Client: The target is peptide deformylase from an Alphaproteobacteria bacterium, the enzyme that removes the formyl group from newly made bacterial proteins. Its sequence, which may be one domain of the protein, is: MTVLPIVISPDPRLKQRSEAVASITPDIIALVENMFDTMYASNGIGLAAVQVGVLTRVIVVDTEWHPRERHEHTIAIRGNPIALINPEIIHSSEDERSHDEGCLSFPGHYSEVIRPDSITVRYQNLQGEECTLEATGLLSTCLQHEIDHMNGIVFVDHISRLKREFIMRKLIKAQKNATTFDS
The starting binder, a 64-residue minibinder, is: GDEELLDVLDNEIDFTQEETATVLDNADFFDEQGGVEYLRQAAREIREQGISAEEYVRRKKAAQ

Computed backbone of the complex, before any changes:
């Protein structure tokens, strides 16, 4: 189990476009496993590689997992973990859905975001096979959120300017108030 | 204006994220009613009455 440091806004890497995976190497497989470990340890339901500092078009999601207490520690009971390499939305519904979105890179902040209710995603699995996934509801929102990350788009880009500015002010203030000195 | 409302919400008022979102979704209303002074009074009344910010705004709009 390897938990990686999460990149926190306003770090400029979050606004960068990630590069496509040319081949699924052992390093990509290890990255995916570390991303799942990081996602579960941080109580997330999705994670993009850029959020762990790797600018590669890799995302992981699991919208159906839950924590379980075991004496002095908590373990993750996996639900439906999906790793998506080079994912691409090939269809979006005209119908929209509102969801309160949060993000591990914007700790403690969430806001209502409106997105297409359903999508179809084309991607490669870890065996390099081309797959197609139809998603609705929470999974659809989660996939769209993670795919945005690969394009340098974050959830606050979808909300009003005032709400985005307030969240950014809070994050900058939190960064300055950190108790550690930079080295 | 917008900057003054953001300053007060950030530095003076201990609102939840939901309460803050309600104010920012209704920024024009707060500006029309008196800006930051109205916001400060609204925060006191919301706390004293134990009501949500949405309910406060709803009641004040209905009273006009």
């Amino acid at each position: 189990m390897t938990v990686l440091p999460i990149v926190i806004s306003p770090d400029p890497r979050l606004k960068q476009r990630s590069e496509a995976v040319a081949s699924i190497t052992p390093d990509i497989i290890a990255l995916v496993e570390n991303m799942f470990d990081t996602m579960y340890a941080s109580n997330g339901i999705g994670l993009a590689a850029v959020q762990v500092g790797v600018l590669t078009r890799v995302i992981v999601v699991d919208t159906e997992w839950h924590p379980r207490e075991r004496h002095e520690h908590t373990i993750a009971i996996r639900g439906n973990p999906i790793a998506l390499i080079n994912p691409e939305i090939i269809h979006s519904s005209e119908d929209e859905r509102s969801h309160d979105e949060g993000c591990l890179s914007f700790p403690g902040h969430y806001s209502e975001v409106i997105r297409p209710d359903s999508i179809t995603v084309r991607y490669q699995n870890l065996q390099g096979e081309e797959c197609t996934l139809e998603a609705t509801g929470l999974l659809s929102t989660c996939l769209q959120h993670e795919i945005d990350h690969m394009n340098g788009i974050v959830f606050v880009d979808h909300i009003s300017r005032l709400k985005r500015e307030f969240i950014m002010r809070k994050l900058i203030k939190a960064q300055k108030n950190a108790t550690t000195f930079d080295s | 204006g917008d900057e003054e409302l953001l300053d007060v919400l950030d530095n003076e008022i201990d609102f939840t994220q939901e309460e803050t979102a309600t104010v920012l979704d209704n920024a024009d209303f707060f500006d029309e009613q008196g800006g930051v002074e109205y916001l400060r009074q609204a925060a006191r009344e919301i706390r004293e009455q134990g009501i949500s910010a949405e309910e406060y705004v709803r009641r004040k709009k209905a009273a006009q």
Where does the binder sit?

Consultant: Its first two helices lie against a target helix that runs from R161 to K173, and helix 2 also reaches a loop at G108, H109 and Y110. The target surface is mixed. L162, F166 and I167 are greasy, while R161, K163, R169, K170 and K173 are positively charged, with E165 a lone negative among them. On the binder, helix 1 brings acids (D2, E3, D7, D10) plus L6, L9 and N11, and helix 2 brings Q17, T20, L24 and D25. All the structures and binding effects discussed here are computed predictions; none is a measurement.

Client: The first round pairs E3D with D25N. What do the old residues do?

Consultant: Binder E3, on helix 1, forms a salt bridge with target R169 but sits near E165, which has the same charge. Binder D25, on helix 2, forms a salt bridge with K163. With both mutations in place, predicted binding is sharply reduced, so the start remains the incumbent. D3 loses R169 and keeps the awkward neighbor E165, while N25 holds K163 by a hydrogen bond only. Weaker charge pairing is the likely reason, though the round can't say which mutation matters more.

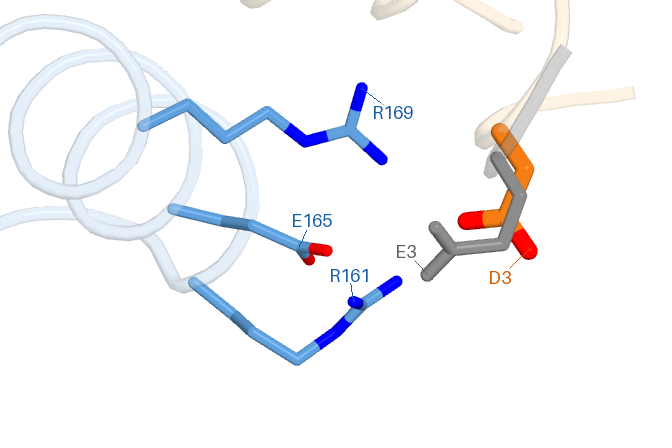
Close-up of E3D, with the old side chain in gray, the new one in orange and target residues R161, E165 and R169 in blue. The close-ups each come from a single predicted structure, whose polar contacts are dashed; the text counts only contacts that most of the models share.

Client: Next come D7N and Q17N. One removes a charge, the other shortens a side chain.

Consultant: D7, on helix 1, makes a salt bridge with R169. Q17, at the loop end of the site, uses its side chain to hydrogen-bond the backbone of G108 and Y110. The calculation strongly disfavors the pair, and the incumbent stays. N7 still hydrogen-bonds R169 but without a charge, and N17 is left with only a slight touch on G108. The shorter side chain probably fails to reach the loop, but the two losses can't be weighed separately.

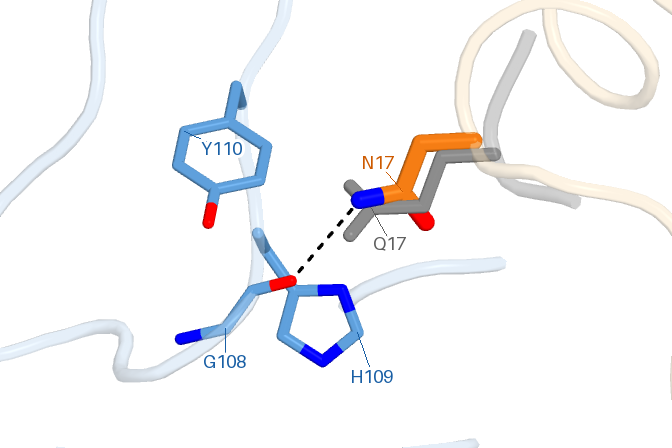
Close-up of Q17N, with target residues G108, H109 and Y110.

Client: Then a triple: D10E, E18K and T20V.

Consultant: D10 sits on helix 1 near the target's lysines, with salt bridges to K170 and K173 and a hydrogen bond from its own backbone to K170. E18 has no steady contact, and T20 rests against F166. Here the modelled interface improves, and the triple becomes the incumbent. E10 gives up both lysines and forms a salt bridge with R169 instead. V20 stays against F166, and K18 still touches nothing steadily. The contacts don't show clearly why this is better, since E10 exchanges partners rather than adding them, and no single mutation can claim the gain.

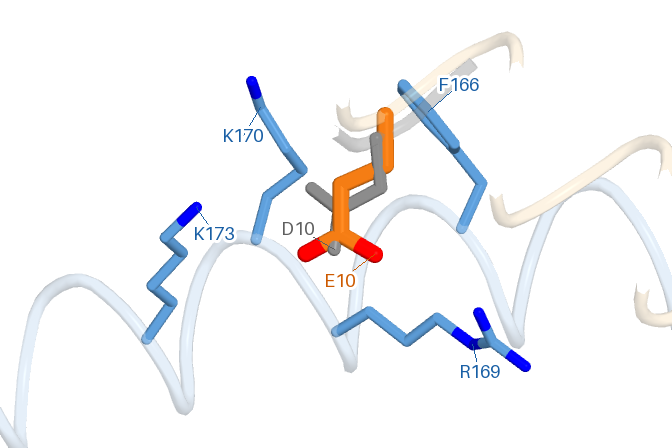
Close-up of D10E, with target residues F166, R169, K170 and K173.

Client: L6R stands alone in the following round. Could another positive charge work there?

Consultant: L6 is at the heart of helix 1's contact, lying against L162, E165, F166 and R169. Predicted binding falls steeply with arginine, and the incumbent is kept. The model finds no reliable placement for the variant, so there are no new contacts to read. A plausible reason is that a charged side chain is a poor replacement for leucine beside L162 and F166, with R169 also repelling it.

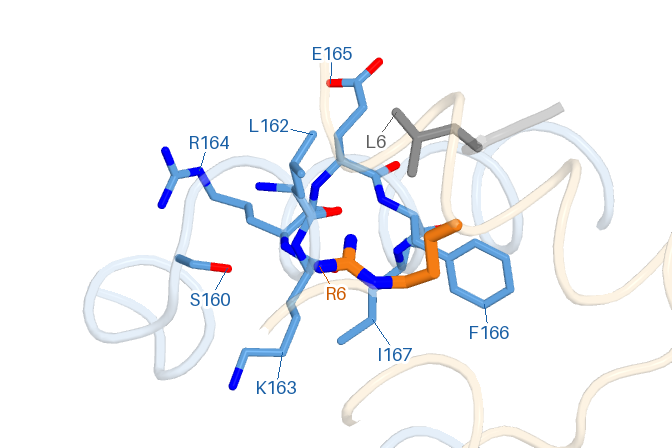
Close-up of L6R laid onto the earlier design's pose, with target residues S160, L162, K163, R164, E165, F166 and I167.

Client: Now D25Q with A27D, which takes a charge from one helix 2 position and adds one at another.

Consultant: D25 is in contact with K163 and forms a salt bridge with it; A27 only grazes L162. The outcome is a large drop in predicted binding, and the incumbent holds. The variant's pose is too uncertain to describe its contacts. Losing the charge opposite K163 may contribute, as may placing an acid near greasy L162, but the round doesn't separate them.

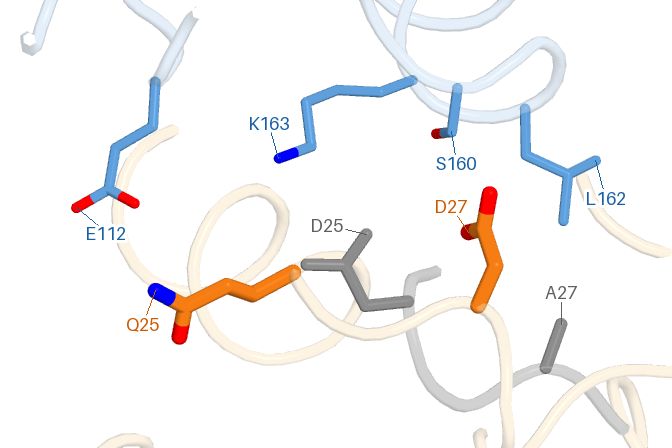
Close-up of D25Q and A27D, with target residues E112, S160, L162 and K163.

Client: The next set is Q17L, L24M and A27E, all on helix 2.

Consultant: Q17 is hydrogen-bonded to the backbone of G108 and Y110, L24 nestles among L162, K163 and F166, and A27 makes its faint contact with L162. Together the three are strongly disfavored by the calculation, and nothing is carried forward. Again there is no trustworthy pose. Leucine can't make the side-chain hydrogen bonds that Q17 makes, which is one likely cost among three changes.

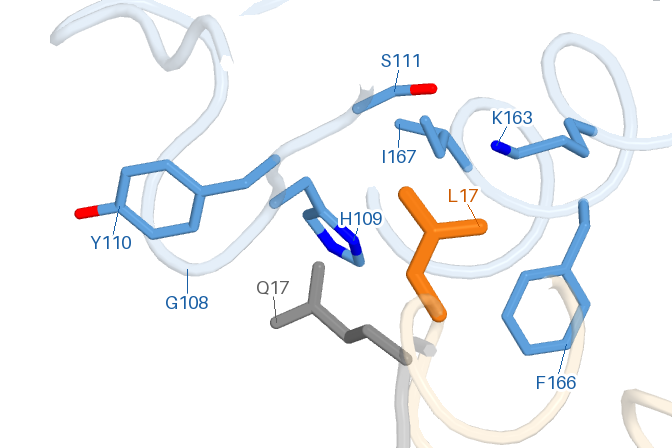
Close-up of Q17L, with target residues G108, H109, Y110, S111, K163, F166 and I167.

Client: E3Q is tried by itself. Does position 3 need its charge?

Consultant: In this incumbent, E3 has a salt bridge with R169. Predicted binding is essentially unchanged by the mutation, so E3 stays. Q3 hydrogen-bonds both E165 and R169. Losing the charge attraction to R169 may be offset by a friendlier contact with E165.

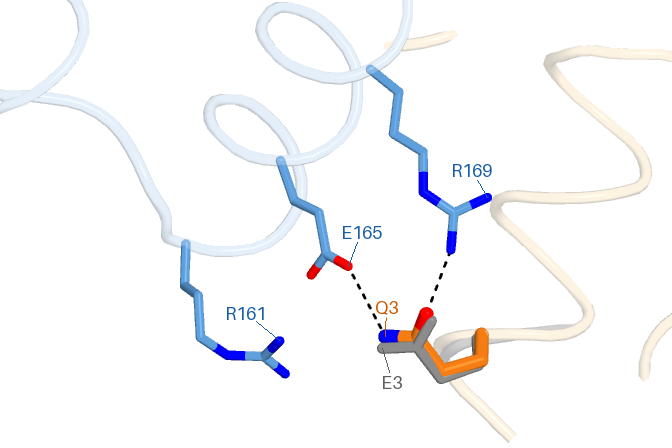
Close-up of E3Q, with target residues R161, E165 and R169.

Client: A21F puts a large aromatic where there was a small side chain.

Consultant: A21, on helix 2, only brushes K163. The phenylalanine is favored by the calculation, and A21F joins the incumbent. F21 lies against K163 and I167, although Q17 loses its hydrogen bond to the backbone of G108 and L24 loses its contact with F166. As the only mutation in the round, it earns the credit, and the likely reason is the greater greasy surface it buries.

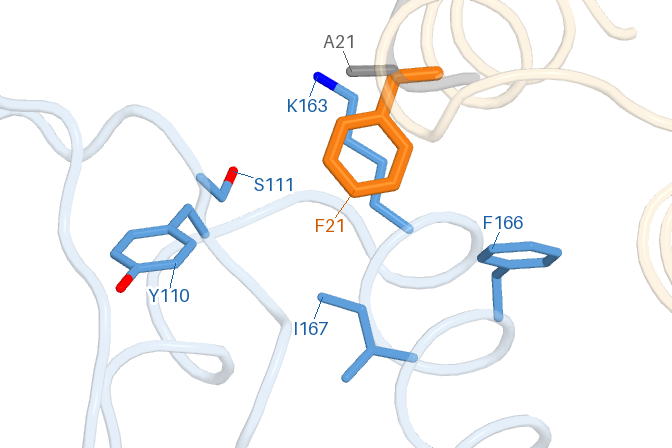
Close-up of A21F, with target residues Y110, S111, K163, F166 and I167.

Client: E3Q returns, now alongside F21. Does the new background matter?

Consultant: E3 has its salt bridge with R169 and its like-charged neighbor E165. Predicted binding again barely moves, and the incumbent is retained. Q3 makes the same two hydrogen bonds, to E165 and R169, so the same trade-off probably applies.

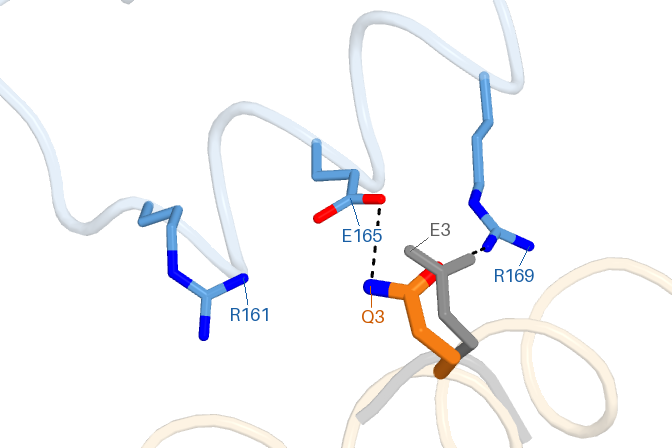
Close-up of E3Q in the background carrying F21, with target residues R161, E165 and R169.

Client: E32S is next. What does E32 touch?

Consultant: Nothing steadily; it lies on helix 2 away from the target. The calculation sees no real difference, and E32 stays. S32 has no steady contact either. E3 gains a salt bridge with R161 in this model, yet that brings no predicted benefit.

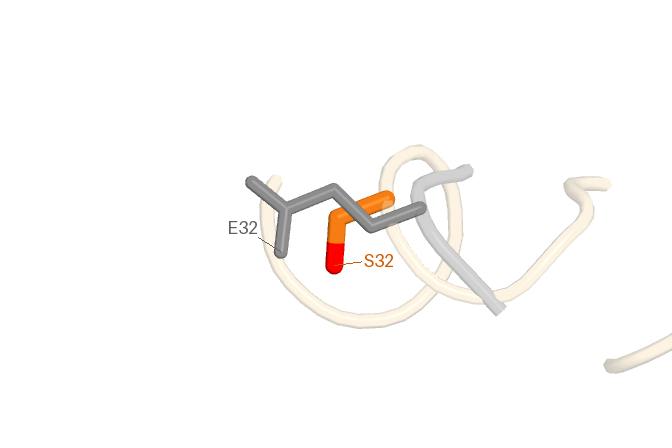
Close-up of E32S, with no target residue near enough to be drawn.

Client: Another triple: E3Q, E37K and Y56W.

Consultant: E3 is as before, bonded to R169 and close to E165. E37 on helix 3 and Y56 on helix 4 have no steady target contact. The modelled interface is about as good as the incumbent's, which therefore stays. Q3 hydrogen-bonds E165 and R169 once more, and K37 and W56 remain out of contact, in keeping with the flat result.

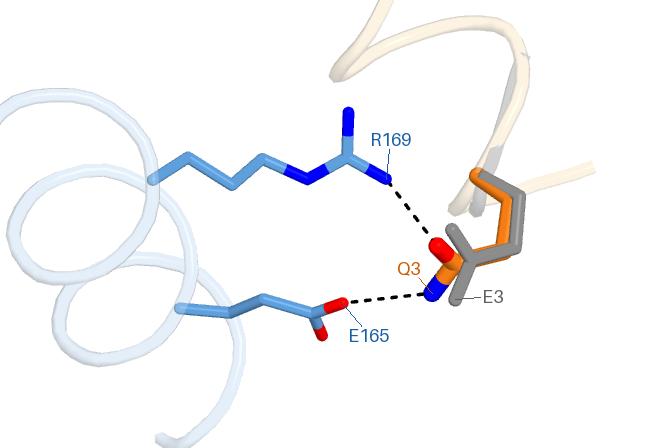
Close-up of E3Q, made together with E37K and Y56W, with target residues E165 and R169.

Client: Q17E comes with D31N. Does a negative charge suit the loop?

Consultant: Q17 now hydrogen-bonds H109 and the backbone of Y110, while D31 touches nothing steadily. Predicted binding is improved, and both mutations enter the incumbent. E17 keeps both hydrogen bonds and adds closer contact with H109, while E3 gains a salt bridge with R161. N31 is still out of contact, so position 17 is the likelier source of the gain, but the pair isn't separated.

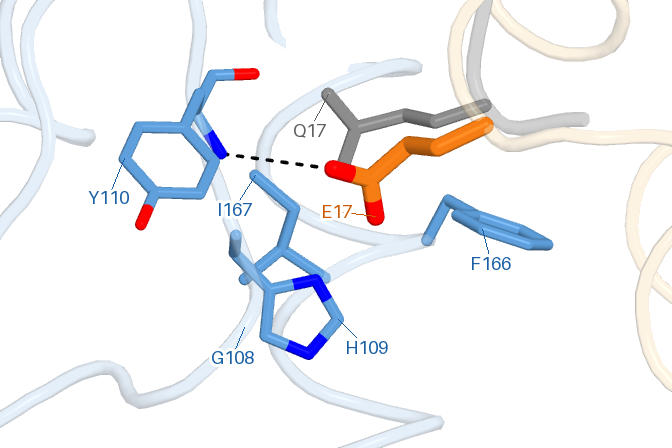
Close-up of Q17E, with target residues G108, H109, Y110, F166 and I167.

Client: E10D, E17Y and V20T follow. Two of these restore the starting residues.

Consultant: E10 pairs with R169, E17 holds H109 and the backbone of Y110, and V20 rests on F166. The combination is disfavored, and the incumbent survives. D10 returns to K170 and K173, T20 keeps F166, and L24 even gains contacts with K163 and F166. Y17 bonds to H109 and reaches F166, but loses the backbone of Y110. That loss may count, though three changes are mixed here.

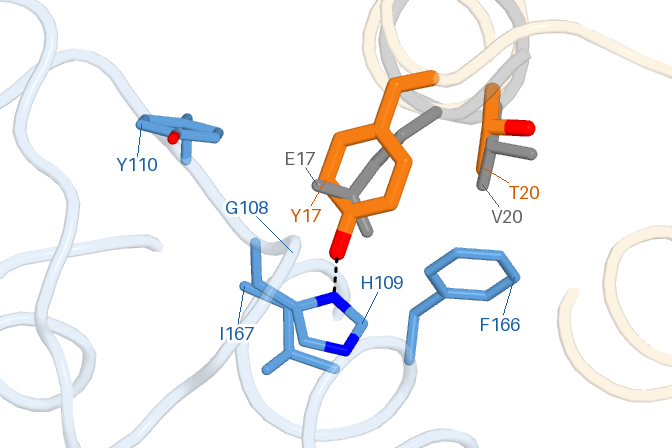
Close-up of E17Y and V20T, with target residues G108, H109, Y110, F166 and I167.

Client: E17Y appears again, with F21H and L24A.

Consultant: E17 has its loop contacts, F21 covers S111, K163 and I167, and L24 sits on L162. Predicted binding drops heavily, leaving the incumbent in place. Y17 again lacks the hydrogen bond to the backbone of Y110, H21 no longer reaches I167, and A24 still meets L162 but with a much smaller side chain. Reduced greasy contact is a reasonable explanation, shared among the mutations.

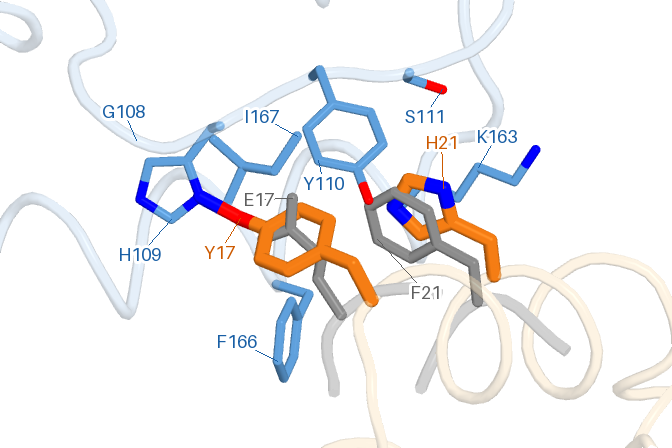
Close-up of E17Y and F21H, with target residues G108, H109, Y110, S111, K163, F166 and I167.

Client: What about E3D, N11V and E17L?

Consultant: E3 bridges R161 and R169, N11 hydrogen-bonds K173, and E17 holds the loop. The modelled interface deteriorates, so none of the three is kept. D3 retains R169 but not R161, V11 has no steady contact, and L17 touches H109 and F166 without any hydrogen bond. The lost polar contacts probably outweigh the added greasy one.

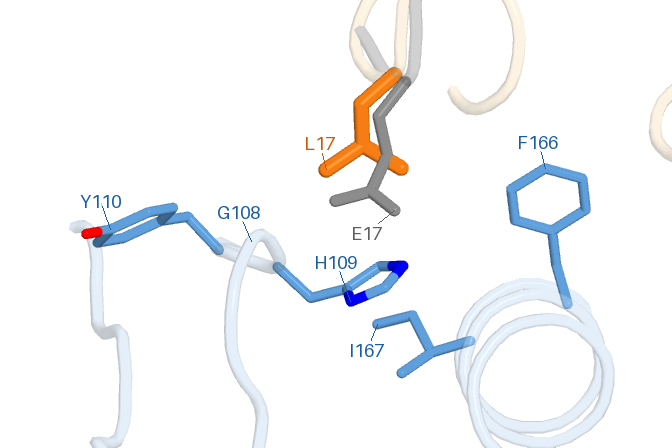
Close-up of E17L, with target residues G108, H109, Y110, F166 and I167.

Client: And V20T alone?

Consultant: V20 lies against F166. Predicted binding is unchanged within the calculation's resolution, and V20 stays. T20 keeps that contact, and L24 gains one with F166. The two side chains are similar in size, which may be why the swap matters so little.

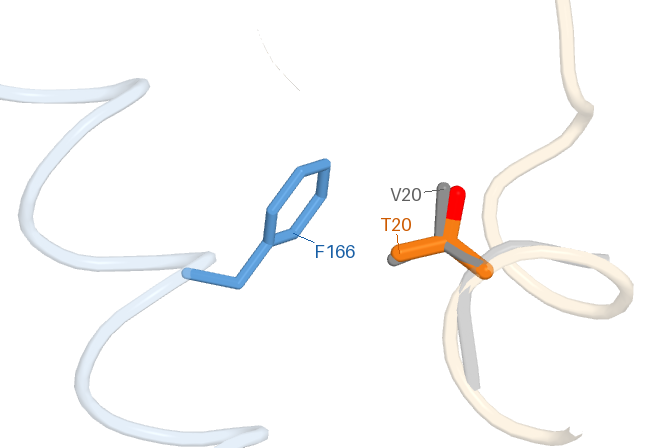
Close-up of V20T, with target residue F166.

Client: Which design is the best overall, then?

Consultant: The incumbent from the Q17E and D31N round. It carries D10E, Q17E, E18K, T20V, A21F and D31N, and it is predicted to bind far better than the start, with a confidently modelled interface. Whether it really binds is unknown. Its sequence is: GDEELLDVLENEIDFTEKEVFTVLDNADFFNEQGGVEYLRQAAREIREQGISAEEYVRRKKAAQ

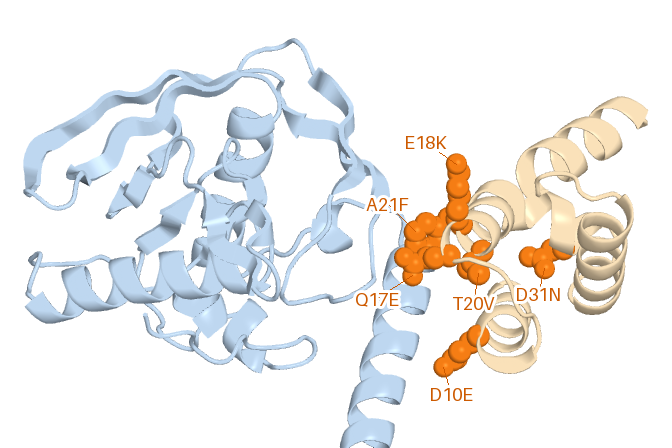
The whole final complex, with the target in pale blue, the binder in pale orange and the side chains that differ from the start as orange spheres.

Client: What does this target want from a binder?

Consultant: The predictions favor a greasy core ringed by acids. At position 6, keep leucine against L162 and F166; arginine there is strongly disfavored on its own. At 21, a large aromatic over K163 and I167 is the clearest single gain. At 24, leucine looks preferable, since methionine and alanine appear only in losing combinations. At 20, valine and threonine serve equally well.

Around that core, acids suit the target's positive side chains. D25 faces K163 and D7 faces R169, and every uncharged replacement tried there sits in a losing combination. Position 3 accepts glutamate or glutamine, while the shorter aspartate appears only in losing rounds. Position 10 leans toward glutamate, but only from mixed rounds.

At 17, the predictions favor a side chain that hydrogen-bonds the backbone of Y110, as glutamine and glutamate do. Asparagine, leucine and tyrosine all fare worse, though always with other mutations. Positions without steady contact, such as 32, offer little to gain. What to avoid, then, is a positive charge in the greasy core, lost acids opposite K163 and R169, and a residue at 17 that gives up its hold on the loop.